# Design review of a minibinder against a bacterial PTS EIIA domain

The target was a bacterial PTS EIIA type-2 domain-containing protein. Its binding site combined helices, loops and a little strand surface, with a mix of hydrophobic, polar and charged side chains.

Target sequence: MKIDEILKKESVIPDLAGKNKPEVIKEMAQCLKKNNIIKNDQALFETLMEREKLGSTGIGENVAIPHGKSDEVTKIITVFARSLNGVDFESLDQKPVHFVCMVIAPAHSTGQHLKVLARISRLFKNQGLREGVLKSENSDAIYSILLEEDSKFI

Starting binder, 90 residues: QSSYNRAVYKALYDALAELEANDKPEEVDLDTLRKLVKDFNSKFKLPVNADTVIEILTDAGDEDEGDDYVNASDALVVLLALVGELLEQQ

Structure prediction before any mutation:
């Protein structure tokens, strides 16, 4: 599943205002509401925070992949956010997070969201991609870099 | 329950960090991954399916047919997500 199928240009936040996990997850859920993708950003926030309580999705290399299921969506959707200053996401490697990709799956999803998470992980193993995203001037540049690098996978 | 969940996630992270040692710190062979999942399931009484994990990881585009290896960070991501779902169902 390619990134352009699940990530809208409007769902790219070029610089997070949030400085910690709850603030970032709230800001990203609000982005979906602002863009009319979901109606109840508070319920989504609570679902994602409940998942984070099980174990942080800050997986190292400045990346976090908060995820959860929602009845409001009929397909997998994502929000991508950059933090120029870094976020305390309680990452497993205890380092700040600069790249947050939120993945929301339909309640009935059984495996498709796992493939999306794996694809995101492969994208962000590329140091050139991480550096290019950090140096981007705006959300349009970030979106273009993400799509360009994603086009290199089958 | 929350201390149990933290122990589960720390064990995953520590086990995969150990697998990245040696000459290929970013890769782990499939037999080692299967054993890790088996031992993990026994210790925590979880039904993680190693074949499902491997299918997802190899479907992610590793075309090197001569090597039975996957990326350790990818394995961590998939396992973390699968374990999270299993813990939510309990």
């Amino acid at each position: 599943m390619k990134i352009d199928e699940i990530l809208k240009k409007e769902s790219v936040i070029p610089d997070l205002a949030g400085k910690n996990k709850p603030e970032v997850i709230k800001e990203m859920a609000q982005c979906l509401k602002k863009n009319n993708i979901i109606k109840n950003d508070q319920a989504l926030f609570e679902t994602l925070m409940e998942r984070e309580k099980l174990g942080s999705t800050g997986i190292g290399e400045n990346v976090a992949i908060p995820h959860g299921k929602s009845d409001e969506v009929t397909k997998i959707i994502t929000v991508f956010a950059r933090s120029l200053n870094g976020v305390d996401f309680e990452s497993l490697d205890q380092k700040p997070v600069h790249f947050v990709c939120m993945v929301i799956a339909p309640a009935h999803s059984t495996g498709q969201h796992l493939k999306v998470l794996a694809r995101i992980s492969r994208l962000f193993k590329n140091q050139g991609l991480r550096e290019g995203v950090l140096k981007s001037e705006n959300s349009d540049a970030i979106y273009s870099i993400l799509l360009e690098e994603d086009s290199k996978f089958i | 329950q929350s201390s149990y969940n933290r122990a589960v996630y720390k064990a995953l992270y520590d086990a995969l960090a150990e697998l990245e040692a040696n000459d290929k710190p970013e890769e782990v062979d499939l037999d080692t991954l299967r054993k890790l999942v088996k031992d993990f399931n026994s210790k925590f009484k979880l039904p993680v399916n190693a074949d499902t994990v491997i299918e997802i990881l190899t479907d992610a585009g590793d075309e090197d047919e001569g090597d039975d290896y996957v990326n350790a960070s990818d394995a961590l991501v998939v396992l973390l997500a699968l374990v999270g779902e299993l813990l939510e169902q309990q």

All structures and binding effects here were model predictions, and experiments might show something different.

## Variant 1: Gly84Ala

Gly84, in helix 4 of the binder, only grazed target Arg51 and Leu54. With alanine in its place, the variant outperformed the starting design in silico and became the current lead.

Ala84 packed against target Arg51. Elsewhere, binder Tyr9 gained a hydrogen bond to the target Ser56 backbone, while binder Val77 lost contact with target Ile65. The added methyl group probably filled a small gap, and alanine may also have steadied the helix.

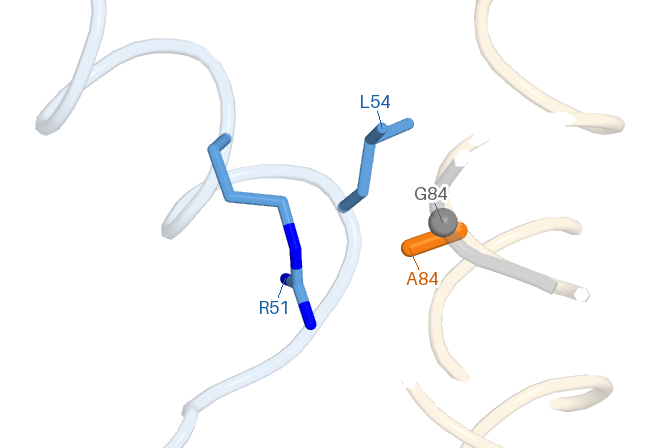
Gly84Ala beside target Arg51 and Leu54, with the old side chain in gray, the new one in orange and target residues in blue. Here and below, any dashes link polar atoms that lie close in one sampled model; the text follows the consensus of the predictions, so the two can differ.

## Variant 2: Leu80Tyr

Tyrosine replaced Leu80, a helix 4 residue in light contact with target Arg51. The result was a predicted loss, so leucine stayed.

Tyr80 lay against target Ile59 and Leu92 and hydrogen-bonded to the target Ser56 backbone. Binder Tyr13 and Asn71 picked up contacts with target Asp93 and Arg122, respectively. However, binder Tyr9 lost its hydrogen bonds to target Arg51 and Ser56, suggesting that the new ring competed for an already useful site.

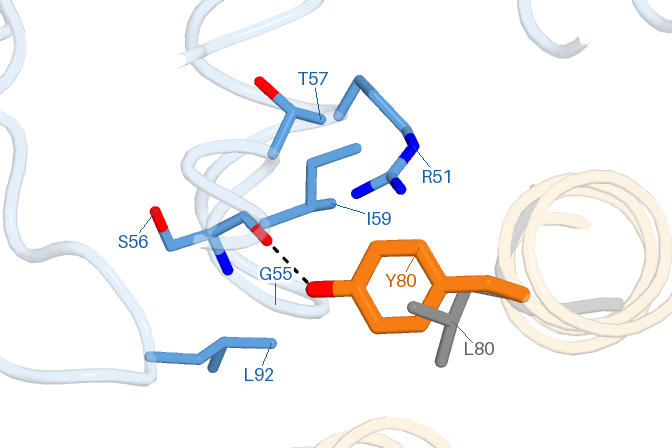
Leu80Tyr with target Arg51, Ser56, Ile59 and Leu92.

## Variant 3: Asp74Tyr

Binder Asp74, in helix 4, formed a salt bridge with target Arg122. The tyrosine variant underperformed the current lead in silico and was dropped.

Tyr74 rested against target Ser121 and Arg122 but could not pair charges. Its bulk may have suited this polar surface poorly, with the new packing too little to compensate.

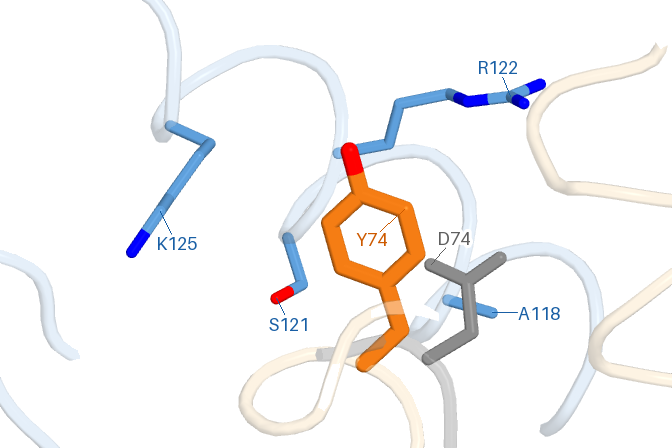
Asp74Tyr with target Ala118, Ser121, Arg122 and Lys125.

## Variant 4: Glu85Thr

Further along helix 4, binder Glu85 hydrogen-bonded to target His113. Mutation to threonine brought a predicted loss, and glutamate was retained.

Thr85 made no lasting target contact, although binder Ala84 gained packing against target Leu54. Threonine was probably too short to reach the histidine, and its branching near the backbone tends to be unfavorable in helices.

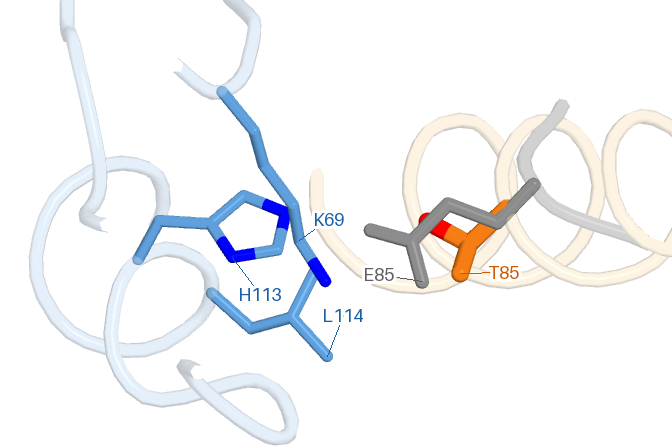
Glu85Thr with target Lys69, His113 and Leu114.

## Variant 5: Val77Ile

Binder Val77, in helix 4, sat against target Ile59, Leu117 and Ser121. Enlarging it to isoleucine left predicted binding about the same, and the current lead stood.

Ile77 kept the two hydrophobic partners but lost the serine contact. Valine apparently served this patch well enough that an extra carbon added little.

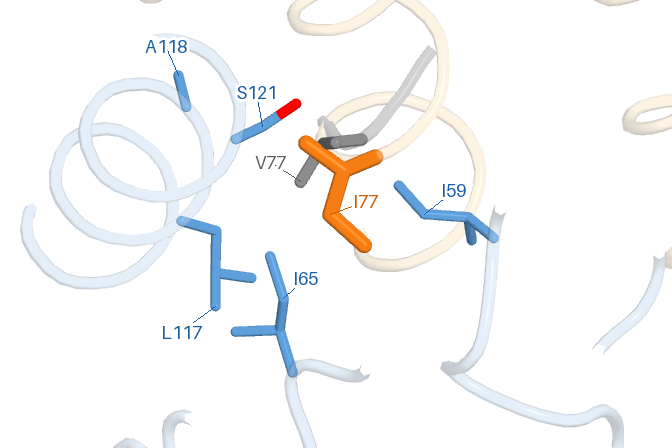
Val77Ile with target Ile59, Ile65, Leu117 and Ser121.

## Variant 6: Asp62Gln and Ser73Tyr

This variant combined Asp62Gln, at a binder loop position without stable target contact, and Ser73Tyr in helix 4, where serine touched target Lys125. Together they produced a predicted gain, and both entered the current lead.

Gln62 packed against target Arg122. Tyr73 spread across target Ile59, Gly60, Glu61 and Ser121, with a hydrogen bond to the Gly60 backbone. Binder Tyr13 and Leu80 also gained contact with target Ile59. The ring plausibly helped by spanning a target loop and helix, but this variant could not separate the two mutations' contributions.

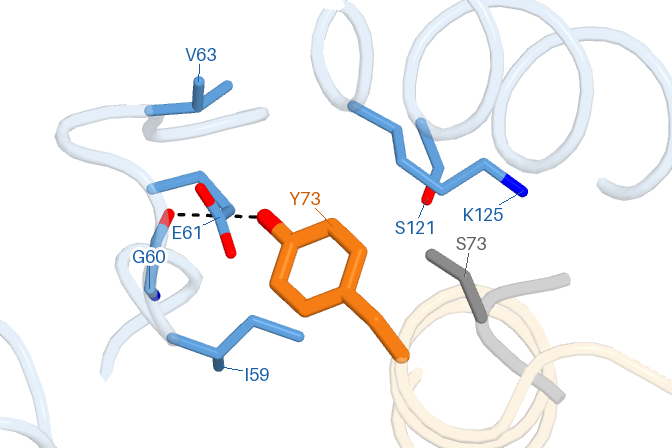
Ser73Tyr with target Ile59, Gly60, Glu61, Ser121 and Lys125.

## Variant 7: Tyr9Phe

Binder Tyr9, in helix 1, packed against target Arg51, Leu54, Gly55 and Leu92, and hydrogen-bonded to target Arg51 and the Ser56 backbone. Phenylalanine removed only its hydroxyl group. The variant underperformed in silico and was set aside.

Phe9 touched only target Leu54. Contacts shifted elsewhere too: binder Tyr13 took over the bond to target Ser56 but left Ile59, and binder Arg6 lost target Leu54. The hydroxyl probably both supplied polar bonds and held the ring in its packing position.

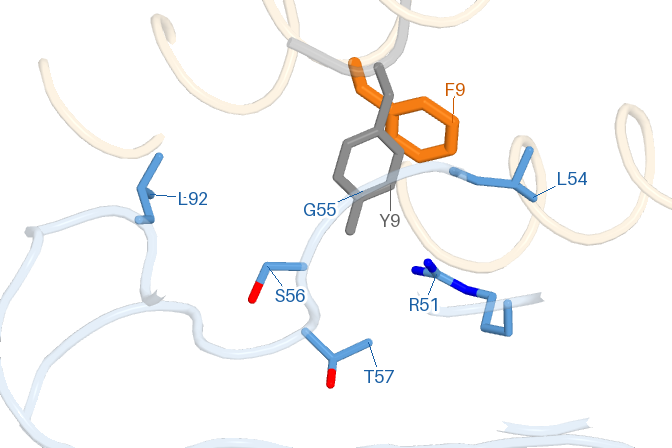
Tyr9Phe with target Arg51, Leu54, Gly55, Ser56 and Leu92.

## Variant 8: Asp59Glu

In helix 3, binder Asp59 lay against target Lys115 and formed a salt bridge with it. Lengthening it to glutamate was roughly neutral in silico, so aspartate remained.

Glu59 preserved the salt bridge without the packing contact. A flexible lysine could presumably accommodate either length of acidic side chain.

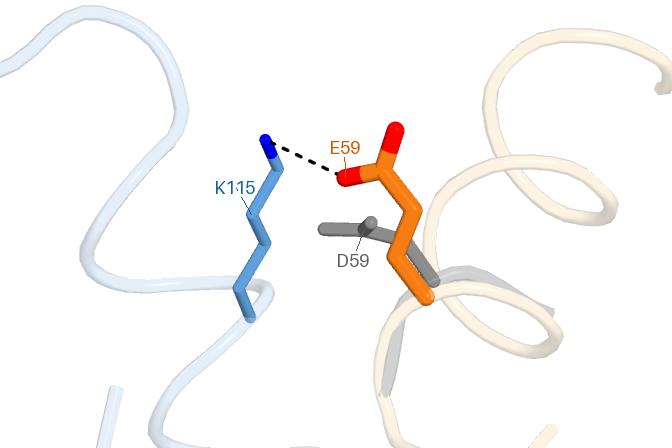
Asp59Glu with target Lys115.

## Variant 9: Asp74Gly

In the current lead, binder Asp74 now hydrogen-bonded to target Ser121 and formed a salt bridge with target Lys125. Removing its side chain gave a predicted gain, and Gly74 was carried forward.

Gly74 merely brushed target Ser121. Binder Asp59 lost its salt bridge to target Lys115, and binder Tyr73 lost its packing against target Ile59 and its bond to the Gly60 backbone. These contacts did not explain the gain. One possibility, consistent with the earlier tyrosine result, was that this position had little room for a side chain.

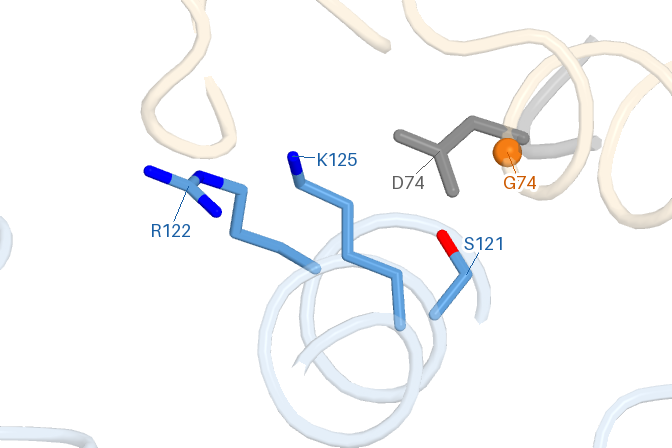
Asp74Gly with target Ser121, Arg122 and Lys125.

## Variant 10: Tyr9Phe

Tyr9Phe was tried again on the updated lead, where the tyrosine retained its packing and its hydrogen bonds to target Arg51 and Ser56. This time the predicted loss was large, and tyrosine stayed.

Phe9 contacted just target Leu54 and Gly55. Binder Arg6, Tyr13 and Leu80 also lost interactions with target Leu54, Leu92 and Ile59, respectively. Restored contacts from binder Tyr73 to target Ile59 and binder Glu85 to target His113 did not compensate. The hydroxyl thus seemed to help organize the surrounding interface.

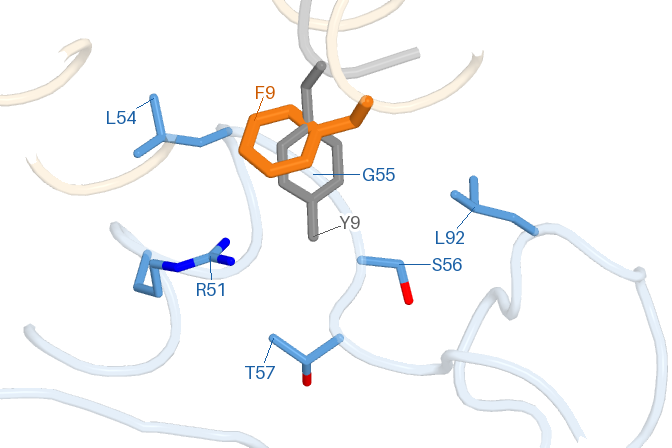
Tyr9Phe beside target Arg51, Leu54, Gly55, Ser56 and Leu92.

## Variant 11: Tyr4His and Tyr13Phe

Two tyrosines in binder helix 1 changed together. Tyr4, replaced by histidine, had no persistent target contact. Tyr13, replaced by phenylalanine, packed against target Leu92 and hydrogen-bonded to the backbones of target Leu92 and Asp93. The pair performed about level with the current lead in silico, and neither was kept.

His4 likewise made no lasting contact, while Phe13 packed against target Ile59, Leu92 and Asp93. Broader packing may have offset the missing hydrogen bonds.

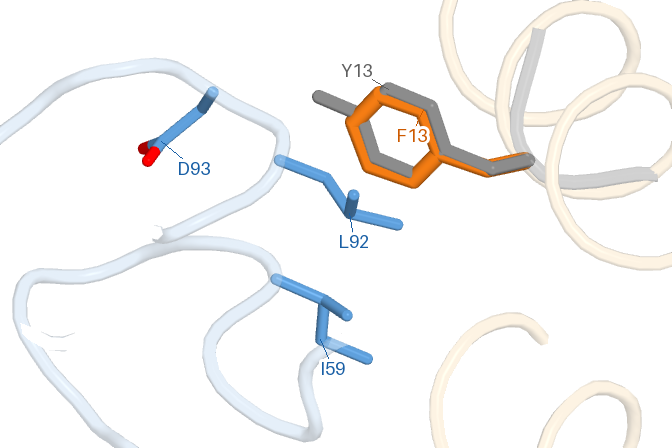
Tyr13Phe with target Ile59, Leu92 and Asp93.

## Variant 12: Tyr73Ala

Binder Tyr73 covered target Gly60, Glu61, Ser121 and Lys125 from helix 4. With this residue trimmed to alanine, the variant underperformed by a wide margin in silico and was discarded.

Ala73 made only a hydrogen bond from its backbone to target Ser121, and binder Leu80 lost target Ile59. New hydrogen bonds from binder Tyr9 to the target Gly55 backbone and from binder Glu85 to target His113 were not enough. This single mutation supported an important packing role for the ring, though it left the value of binder Gln62 unresolved.

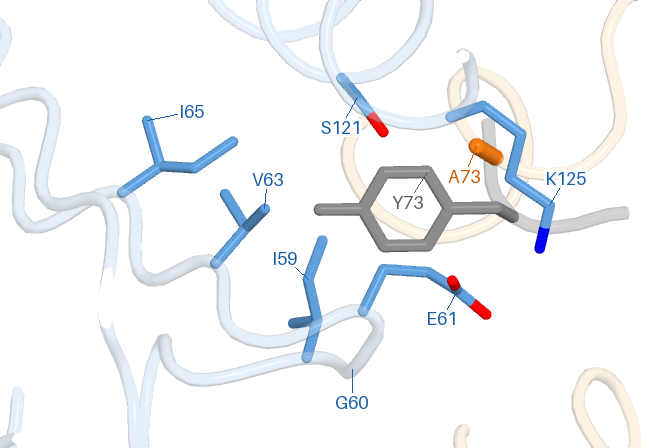
Tyr73Ala with target Gly60, Glu61, Ser121 and Lys125.

## Variant 13: Leu82Thr

Threonine replaced binder Leu82, which leaned from helix 4 against target Leu114. Predicted binding hardly changed, and leucine was retained.

Thr82 scarcely reached target Leu114, while binder Glu85 regained its bond to target His113. Either the hydrophobic contact contributed little or the hydrogen bond balanced its weakening.

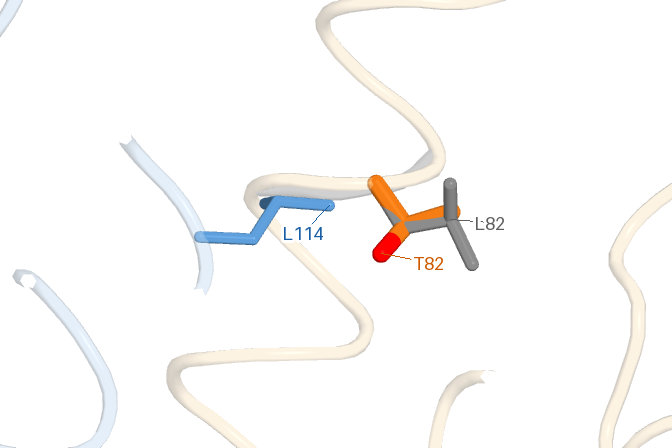
Leu82Thr with target Leu114.

## Variant 14: Tyr13Phe

Tyr13Phe was next tested alone, replacing the tyrosine that packed against target Leu92 and bonded to the Leu92 and Asp93 backbones. There was no clear predicted gain or loss, so the current lead stood.

Phe13 again lay against target Ile59, Leu92 and Asp93, and binder Glu85 bonded to target His113. Unlike the hydroxyl of binder Tyr9, this one appeared replaceable, perhaps because the ring stayed well packed without it.

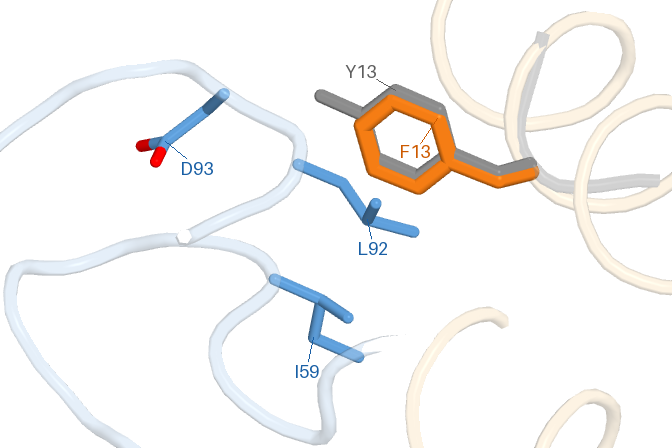
Tyr13Phe beside target Ile59, Leu92 and Asp93.

## Variant 15: Arg6Lys

Binder Arg6, in helix 1, rested against target Lys53 and Leu54. The lysine variant roughly matched the current lead in silico and was not adopted.

Lys6 kept only the contact with target Leu54. Both side chains have long hydrocarbon stems, which probably served similarly against the leucine.

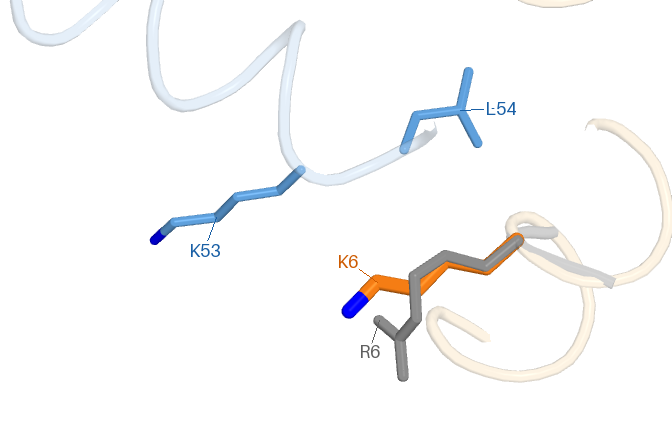
Arg6Lys with target Lys53 and Leu54.

## The resulting design

Variant 9 was the best overall, carrying Asp62Gln, Ser73Tyr, Asp74Gly and Gly84Ala. It far outperformed the starting design in silico, and its interface was predicted with confidence.

Final binder: QSSYNRAVYKALYDALAELEANDKPEEVDLDTLRKLVKDFNSKFKLPVNADTVIEILTDAGQEDEGDDYVNAYGALVVLLALVAELLEQQ

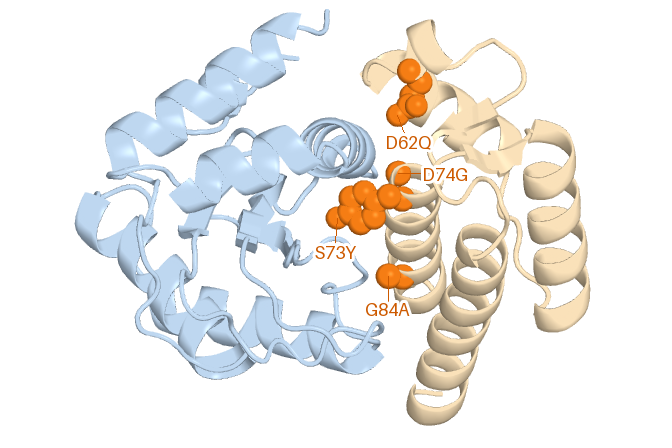
The final complex, with the target in pale blue, the binder in pale orange and side chains that differ from the start as orange spheres.

## What this target wanted from a binder

The predictions favored two tyrosine anchors. Binder position 9 needed its hydroxyl, which was modelled bonding to target Arg51 and the Ser56 backbone. Position 73 favored a broad ring across target Gly60, Glu61, Ser121 and Lys125. Supporting binder positions favored alanine over glycine at 84, glycine at 74 alongside Tyr73, and leucine over tyrosine at 80. Valine or isoleucine at 77 served target Ile59 and Leu117, and tyrosine or phenylalanine at 13 served target Leu92. Conservative mutations at binder positions 6 and 59 were tolerated, as was threonine at 82.

The predictions disfavored removing the binder's Tyr9 hydroxyl, shrinking Tyr73 to alanine, placing tyrosine at 74 or 80, and putting threonine at 85. Added contacts alone did not ensure a predicted gain, particularly when they displaced an anchor's hydrogen bonds.